# Redesigning a two-helix minibinder against an ACT domain

The target was an ACT domain-containing protein from Methanococcaceae; ACT domains are best known as small regulatory modules, many of which bind amino acids. The binder was an 82-residue minibinder built around two helices. Neither the structures nor the binding outcomes described here were measured: all were computed, the outcomes being estimates drawn from predicted interfaces.

Target sequence: MEEEKFYVTQALSESEVFGKLRMLIAENVSGLYNLTVKNSLNHKFYSIKFVVKTKSENYAKLCELLQKNEIILVNCYELLFPSYKISINGDAENCLTVQKELLEILMEYGSVPIKSKLSSDEFIKGSLEIIVTNKDPSNCIKFLEIMRKNKDMEYKITPIAENEL

Starting design: GKEILDIMEEIAQAAFIVVEIVQDAVENLKEDVEYKIRRASGKDKKRLKIELEILERLEEVADAMLDDLFEGLKAISKAMKQ

In the predicted complex, helix 1 of the binder supplied most of the interface. Its Ile17, Val18, Ile21 and Leu29 lay against an apolar stretch of the target that included Leu96, Leu103 and Met107. Beside them, binder Glu20, Asp24 and Glu27 faced target Lys38 and Lys49, and Gln13 hydrogen-bonded to the backbone of target Leu73. Binder Phe16, on helix 1, and Phe70, on helix 2, both met target Leu12 and Phe45. Helix 2 also placed Asp63 and Asp67 near target His43 and Lys44, and Lys74 in a salt bridge with target Glu14.

Each round below started from the best design so far, called the baseline.

## Round 1: Q13R + I17V

Both mutations fell on helix 1. Gln13 hydrogen-bonded to the backbone of target Leu73 and touched Val74, while Ile17 sat against target Val74, Asn75, Met107 and Val112. Q13R brought in a longer, charged side chain, and I17V trimmed an aliphatic one.

The pair ranked worse, and the starting design remained the baseline. The variant could not be placed reliably on the target, so its new contacts are unknown. One plausible reason is that valine, being smaller than isoleucine, filled the apolar contact less well, but the two mutations cannot be separated.

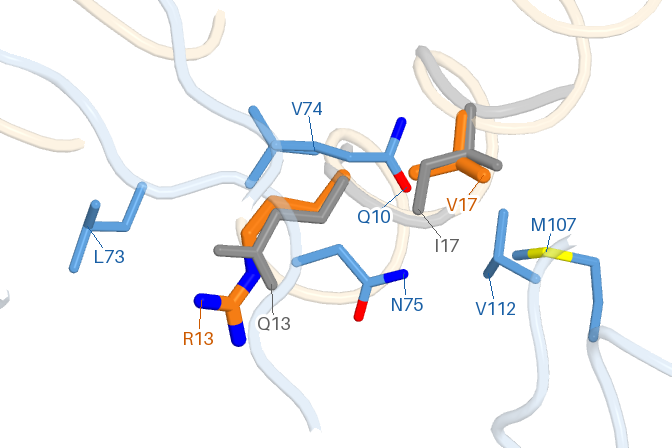
Close-up of Q13R and I17V, with the old side chains in gray, the new ones in orange, and target residues Gln10, Leu73, Val74, Asn75, Met107 and Val112 in blue. Here and below, any dashes link polar atoms that lie close in one sampled model; the discussion ignores those that don't recur across predictions.

## Round 2: D24W + D63N + F70I

Asp24 on helix 1 formed salt bridges with target Lys38 and Lys49. On helix 2, Asp63 hydrogen-bonded to target His43, and Phe70 reached target Leu12, Glu14, Lys44, Phe45 and Ile72. The mutations put an indole at 24, an amide at 63 and a smaller aliphatic side chain at 70.

The set ranked far worse and was dropped. Again the model gave no dependable placement. A likely contributor is that tryptophan carries no negative charge to pair with the two lysines, though the loss of the Phe70 ring may have mattered as much.

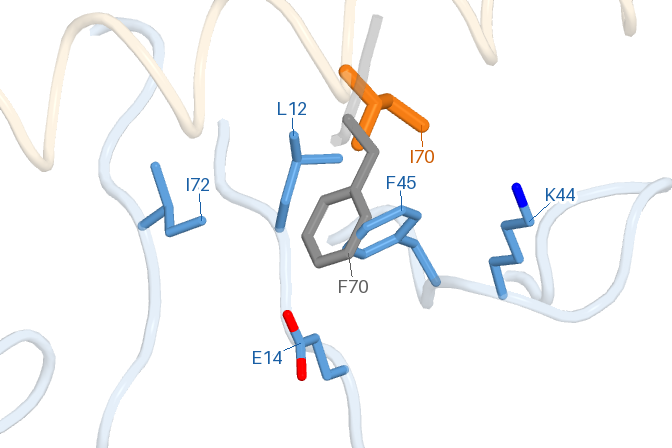
Close-up of F70I, with target residues Leu12, Glu14, Lys44, Phe45 and Ile72.

## Round 3: F16P + D24N + K81R

Phe16 touched target Leu12 and Phe45, and Asp24 held its salt bridges to target Lys38 and Lys49. Lys81, near the end of helix 2, made only slight contact with target Gln67. F16P placed a proline within helix 1, D24N removed a charge, and K81R kept one.

The predicted effect was strongly negative, and the baseline did not change. No trustworthy pose was available to show the new contacts. Proline disfavors the interior of a helix and has no aromatic ring, which may explain much of the drop, but D24N changed at the same time.

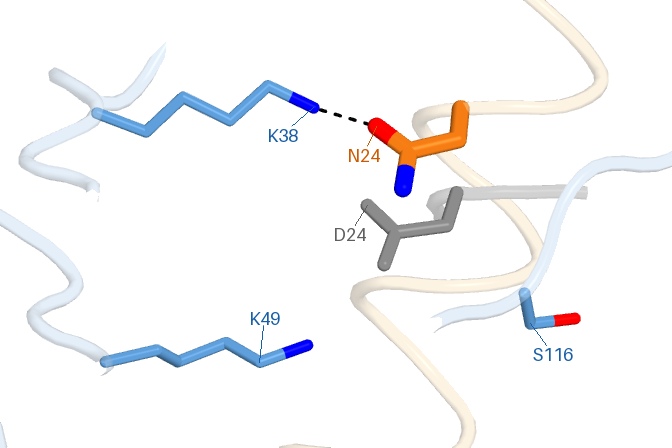
Close-up of D24N, with target residues Lys38, Lys49 and Ser116.

## Round 4: Q13F + D32M + D67S

Three polar positions changed. Gln13 hydrogen-bonded to the backbone of target Leu73, Asp32 on helix 1 did the same with the backbone of Ser120 while touching Ser119, and Asp67 on helix 2 hydrogen-bonded to His43 and to the backbone of Lys44.

Together the mutations were predicted to diminish binding, so none was kept. The variant's position on the target was too uncertain to read. Phenylalanine and methionine cannot replace the hydrogen bonds of glutamine and aspartate, which probably counted against the set.

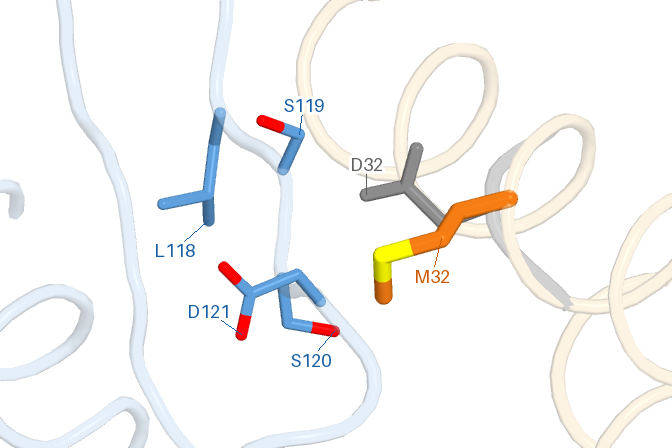
Close-up of D32M, with the variant laid onto the earlier design's pose and target residues Leu118, Ser119, Ser120 and Asp121 shown.

## Round 5: V22W + N28D

Both mutations were on helix 1. Val22 had no steady contact with the target. Asn28 hydrogen-bonded to the backbone of target Ser116 and lay against Leu118. V22W introduced a large aromatic side chain, and N28D exchanged an amide for an acid.

This pair ranked better, and both mutations were carried forward. The contacts only partly account for it: Trp22 just grazed target Gln99, and Asp28 had only light contact with Ser116, Lys117 and Leu118. A negative charge near Lys117 is a reasonable explanation, but V22W was not tested apart from it.

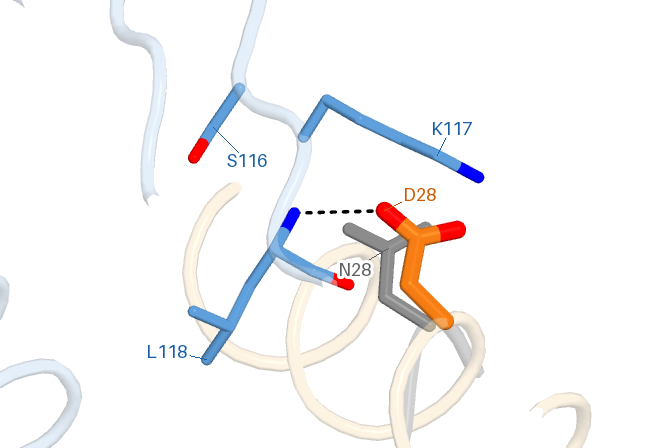
Close-up of N28D, with target residues Ser116, Lys117 and Leu118.

## Round 6: K36Y + R39K + E51R

Lys36, late in helix 1, hydrogen-bonded to the backbone of target Ser120 and touched Asp121 and Glu122. Arg39 had no steady target contact. Glu51 on helix 2 lay against target Phe123.

The combination was computed to be favorable, and all three mutations joined the baseline. Tyr36 hydrogen-bonded to target Asp121 and stayed against Asp121 and Glu122, Arg51 kept the contact with Phe123, and Lys39 still touched nothing steadily. Tyrosine offers both a ring and a hydroxyl, which may suit this mixed surface, although E51R could equally have helped. Elsewhere, Trp22 now hydrogen-bonded to the backbone of target Leu96.

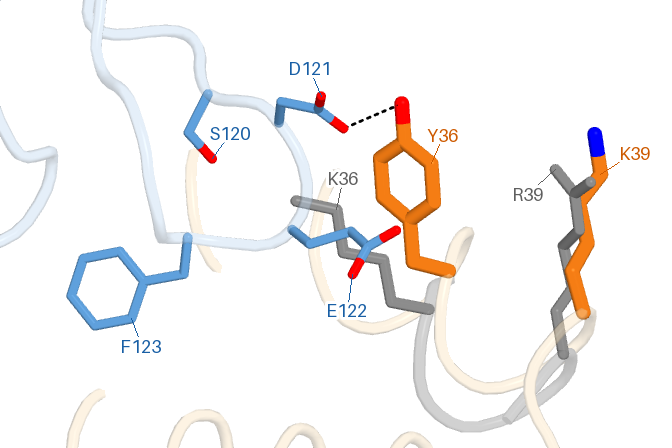
Close-up of K36Y and R39K, with target residues Ser120, Asp121, Glu122 and Phe123.

## Round 7: Q23N + L55F

Gln23 on helix 1 had a marginal contact with target Leu41. Leu55 on helix 2 had similarly light contact with target Leu96 and Phe123. Q23N shortened the first side chain, and L55F enlarged the second.

The pair ranked worse, leaving the baseline as it was. Phe55 did press more fully on Leu96 and Phe123, but Asn23 lost its touch. Trp22 also gave up its hydrogen bond to the backbone of target Leu96, and Val26 its contact with Leu96. The larger ring may have disturbed these neighbors, an inference the contacts permit but do not prove.

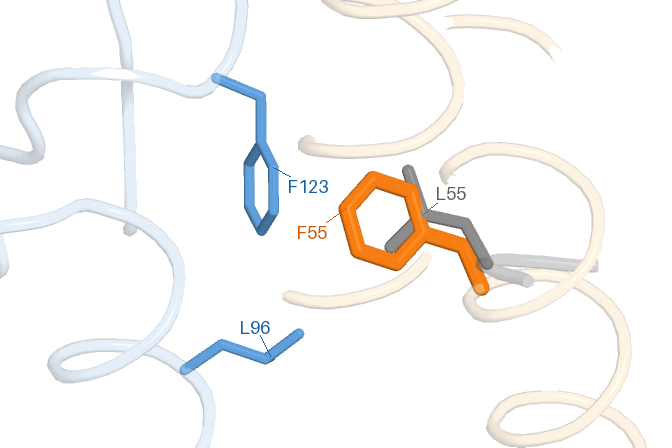
Close-up of L55F, with target residues Leu96 and Phe123.

## Round 8: V26T + E27Q + L29F

Three nearby residues of helix 1 changed. Val26 sat against target Leu96, Glu27 made a salt bridge with target Lys38, and Leu29 contacted target Leu96, Leu118 and Phe123.

Here the predicted effect was negative, and the mutations were set aside. Phe29 reached more of the target, adding Ala92, Ser119 and Ser120, but Thr26 had no steady contact and Gln27 only brushed Lys38. Neutral glutamine cannot form the salt bridge that glutamate made, a likely part of the cost.

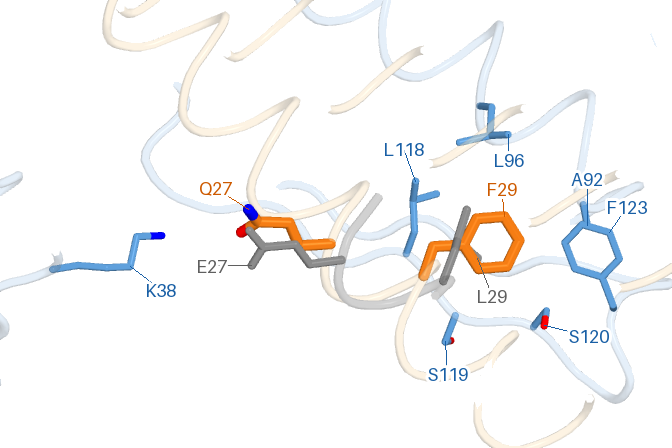
Close-up of E27Q and L29F, with target residues Lys38, Ala92, Leu96, Leu118, Ser119, Ser120 and Phe123.

## Round 9: L29F + L48W + E59Q

L29F appeared again with different partners. Leu29 contacted target Leu96, Leu118 and Phe123. On helix 2, Leu48 lightly touched target Glu122, and Glu59 lay against target Leu41.

This set also ranked worse, and the baseline held. Phe29 added contact with target Ala92, Trp48 reached Phe123, and Gln59 stayed on Leu41. Against that, Asp24 lost its salt bridge with target Lys49 and Trp22 its contact with Gln99. The added aromatic surface may not have repaid the lost charge pairing.

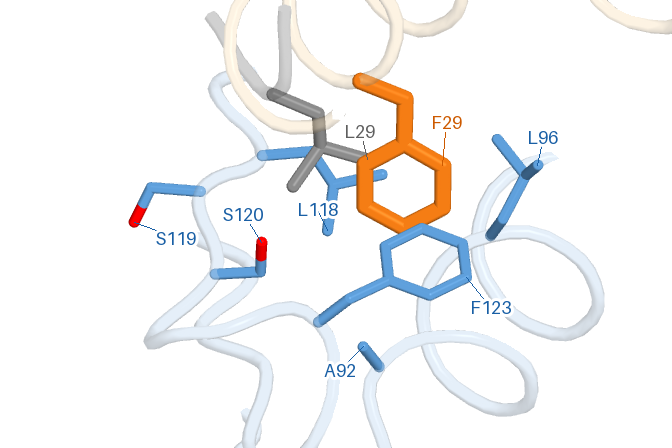
Close-up of L29F, with target residues Ala92, Leu96, Leu118, Ser119, Ser120 and Phe123.

## Round 10: Q13L + F16N

Gln13 still hydrogen-bonded to the backbone of target Leu73 and touched Val74. Phe16 now met target Leu12, Phe45 and Val74. The mutations made position 13 apolar and position 16 polar.

The double mutant ranked far worse and was not retained. Its placement was too uncertain to describe contacts. Asparagine is small and polar, a poor substitute for an aromatic ring among Leu12, Phe45 and Val74, and leucine cannot hydrogen-bond as glutamine did; either could underlie the result.

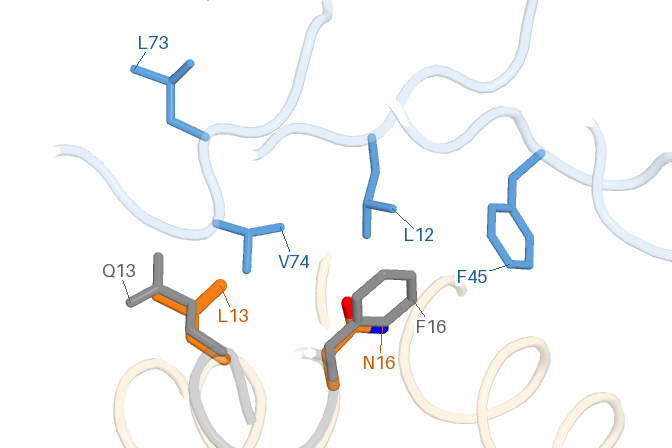
Close-up of Q13L and F16N, with target residues Leu12, Phe45, Leu73 and Val74.

## Round 11: D24N + Y36R + F70V

Asp24 formed salt bridges with target Lys38 and Lys49. Tyr36 hydrogen-bonded to target Asp121 and touched Glu122. Phe70 lay against target Leu12, Glu14 and Phe45.

Binding was predicted to be much diminished, and the baseline stayed in place. The pose could not be trusted, so the new contacts remain unknown. Asparagine lacks the charge to pair with the lysines, and valine is much smaller than phenylalanine; both losses are plausible causes.

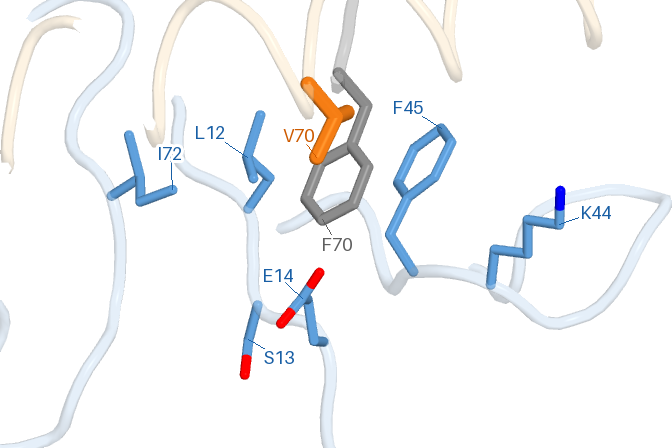
Close-up of F70V, with target residues Leu12, Ser13, Glu14, Lys44, Phe45 and Ile72.

## Round 12: E20Q + V26N

Both mutations lay on helix 1. Glu20 hydrogen-bonded to target Ser47 and formed a salt bridge with Lys49, while Val26 sat against target Leu96. E20Q removed a charge, and V26N replaced an apolar side chain with a polar one.

The pair ranked far worse, and neither mutation was kept. Gln20 hydrogen-bonded to target Gln10 and Ser47 but lost the salt bridge, and Asn26 had no steady contact. Val18 also lost target Leu103 and Glu104. The missing charge and the missing apolar contact probably both counted.

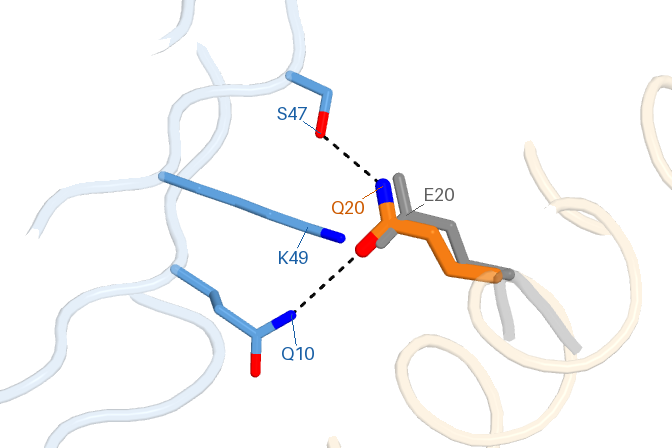
Close-up of E20Q, with target residues Gln10, Ser47 and Lys49.

## Round 13: I21M + E60Q + D67E

Ile21 on helix 1 contacted target Leu103 and Ser116. On helix 2, Glu60 had no steady target contact, and Asp67 hydrogen-bonded to target Asn42. The mutations put a flexible thioether at 21, an amide at 60 and a longer acid at 67.

The trio ranked better, and all three mutations entered the baseline. Met21 lay against target Leu103, Pro113, Ile114 and Lys115. Gln60 gained a hydrogen bond to Asn42, and Glu67 kept its own while also touching Lys44. Asp28 now formed a salt bridge with target Lys117. Methionine's long apolar side chain may explain the wider contact at 21, but the gain belongs to the set.

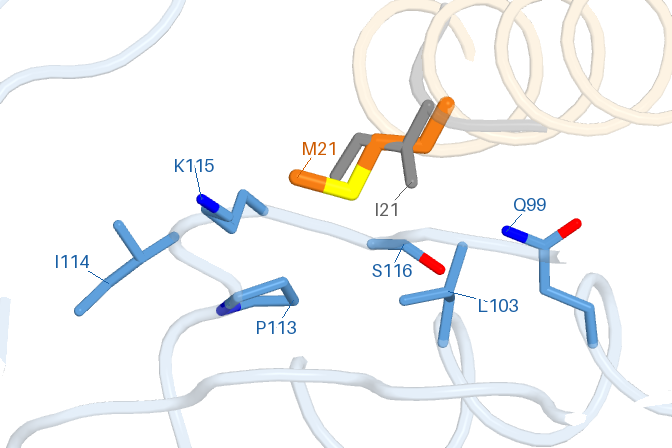
Close-up of I21M, with target residues Gln99, Leu103, Pro113, Ile114, Lys115 and Ser116.

## Round 14: V26L + D28F + E67Q

Val26 sat against target Leu96. Asp28 formed a salt bridge with target Lys117 and hydrogen-bonded to the backbone of Leu118. Glu67 hydrogen-bonded to target Asn42 and touched Lys44.

The set was computed to be highly unfavorable, so the baseline was unchanged. Leu26 kept Leu96, and Gln67 found new partners in target His43, Phe45 and the backbone of Lys44. Phe28, however, only skimmed Leu118. The loss of the acid facing Lys117 is the clearest candidate, though not an isolated one.

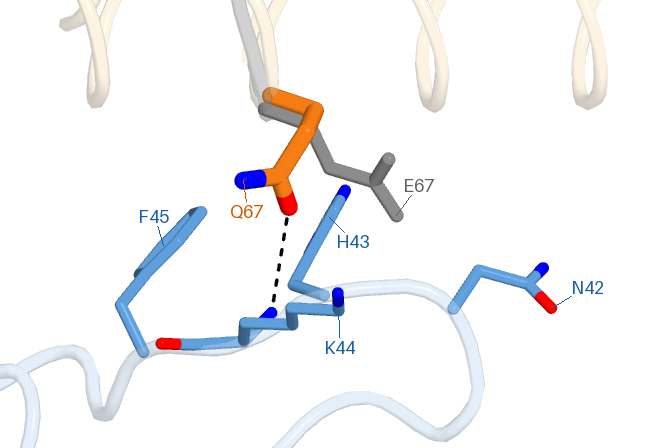
Close-up of E67Q, with target residues Asn42, His43, Lys44 and Phe45.

## Round 15: L58N + E67R + L73K

All three mutations were on helix 2. Leu58 lightly touched target Leu96, Glu67 hydrogen-bonded to target Asn42 and met Lys44, and Leu73 made slight contact with target Leu12, Ile72 and Val74.

This combination ranked far worse and was discarded. Arg67 had no steady contact, Asn58 still touched Leu96 lightly, and Lys73 lay against Ile72 and Val74. On helix 1, Phe16 lost target Phe45 and Ile17 lost Val74. Arginine and target Lys44 carry like charges, which may have kept them apart.

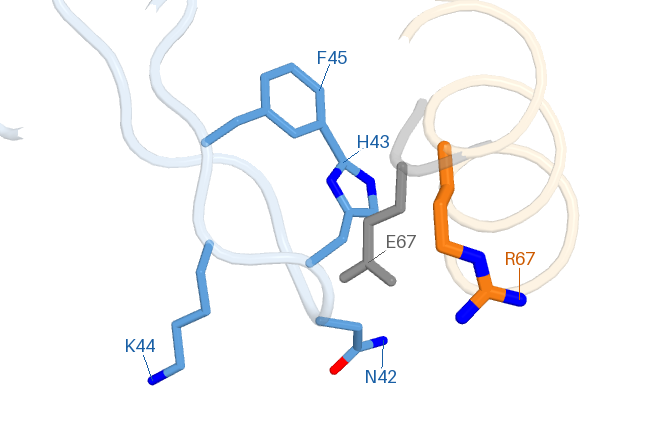
Close-up of E67R, with target residues Asn42, His43, Lys44 and Phe45.

## The final design

The best design was therefore the one from round 13, carrying I21M, V22W, N28D, K36Y, R39K, E51R, E60Q and D67E. It ranked far better than the starting design, and its predicted interface was confident.

Final design: GKEILDIMEEIAQAAFIVVEMWQDAVEDLKEDVEYYIRKASGKDKKRLKIRLEILERLEQVADAMLEDLFEGLKAISKAMKQ

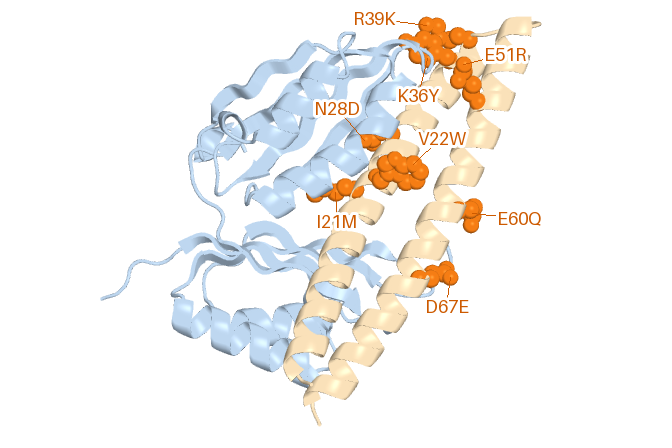
The whole final complex, with the target in pale blue, the binder in pale orange, and the side chains that differ from the start as orange spheres.

## What this target wants from a binder

Every round combined mutations, so these lessons describe what the predictions favor, not proven effects of single residues.

The predictions favor aromatic rings at binder positions 16 and 70, facing target Leu12 and Phe45. Each set that replaced either Phe ranked far worse. Along the middle of helix 1, they favor apolar side chains: Ile at 17, Met at 21, Val at 26 and Leu at 29. Size needs care here. Phe29 gained contacts yet sat in two losing sets, and Leu26 kept its contact in another. More contact did not guarantee a better rank.

Acids suit the lysine-rich side of the site. Asp24 faced Lys38, with Lys49 nearby, and all three sets that removed its charge ranked far worse. Glu20 and Glu27 appear to play similar roles, on thinner evidence. Asp28 suits Lys117, and Glu67 suits Asn42 and Lys44; Ser, Gln and Arg at 67 all came in losing sets.

Gln13 is best left to hydrogen-bond to the backbone of Leu73, since Arg, Phe and Leu there all appeared in losing sets. Tyr36 fits beside Asp121 and Glu122. What to avoid, then, is neutralizing the acids that face lysines, shrinking the two key aromatic residues, placing proline within helix 1, and adding bulk merely to gain contact.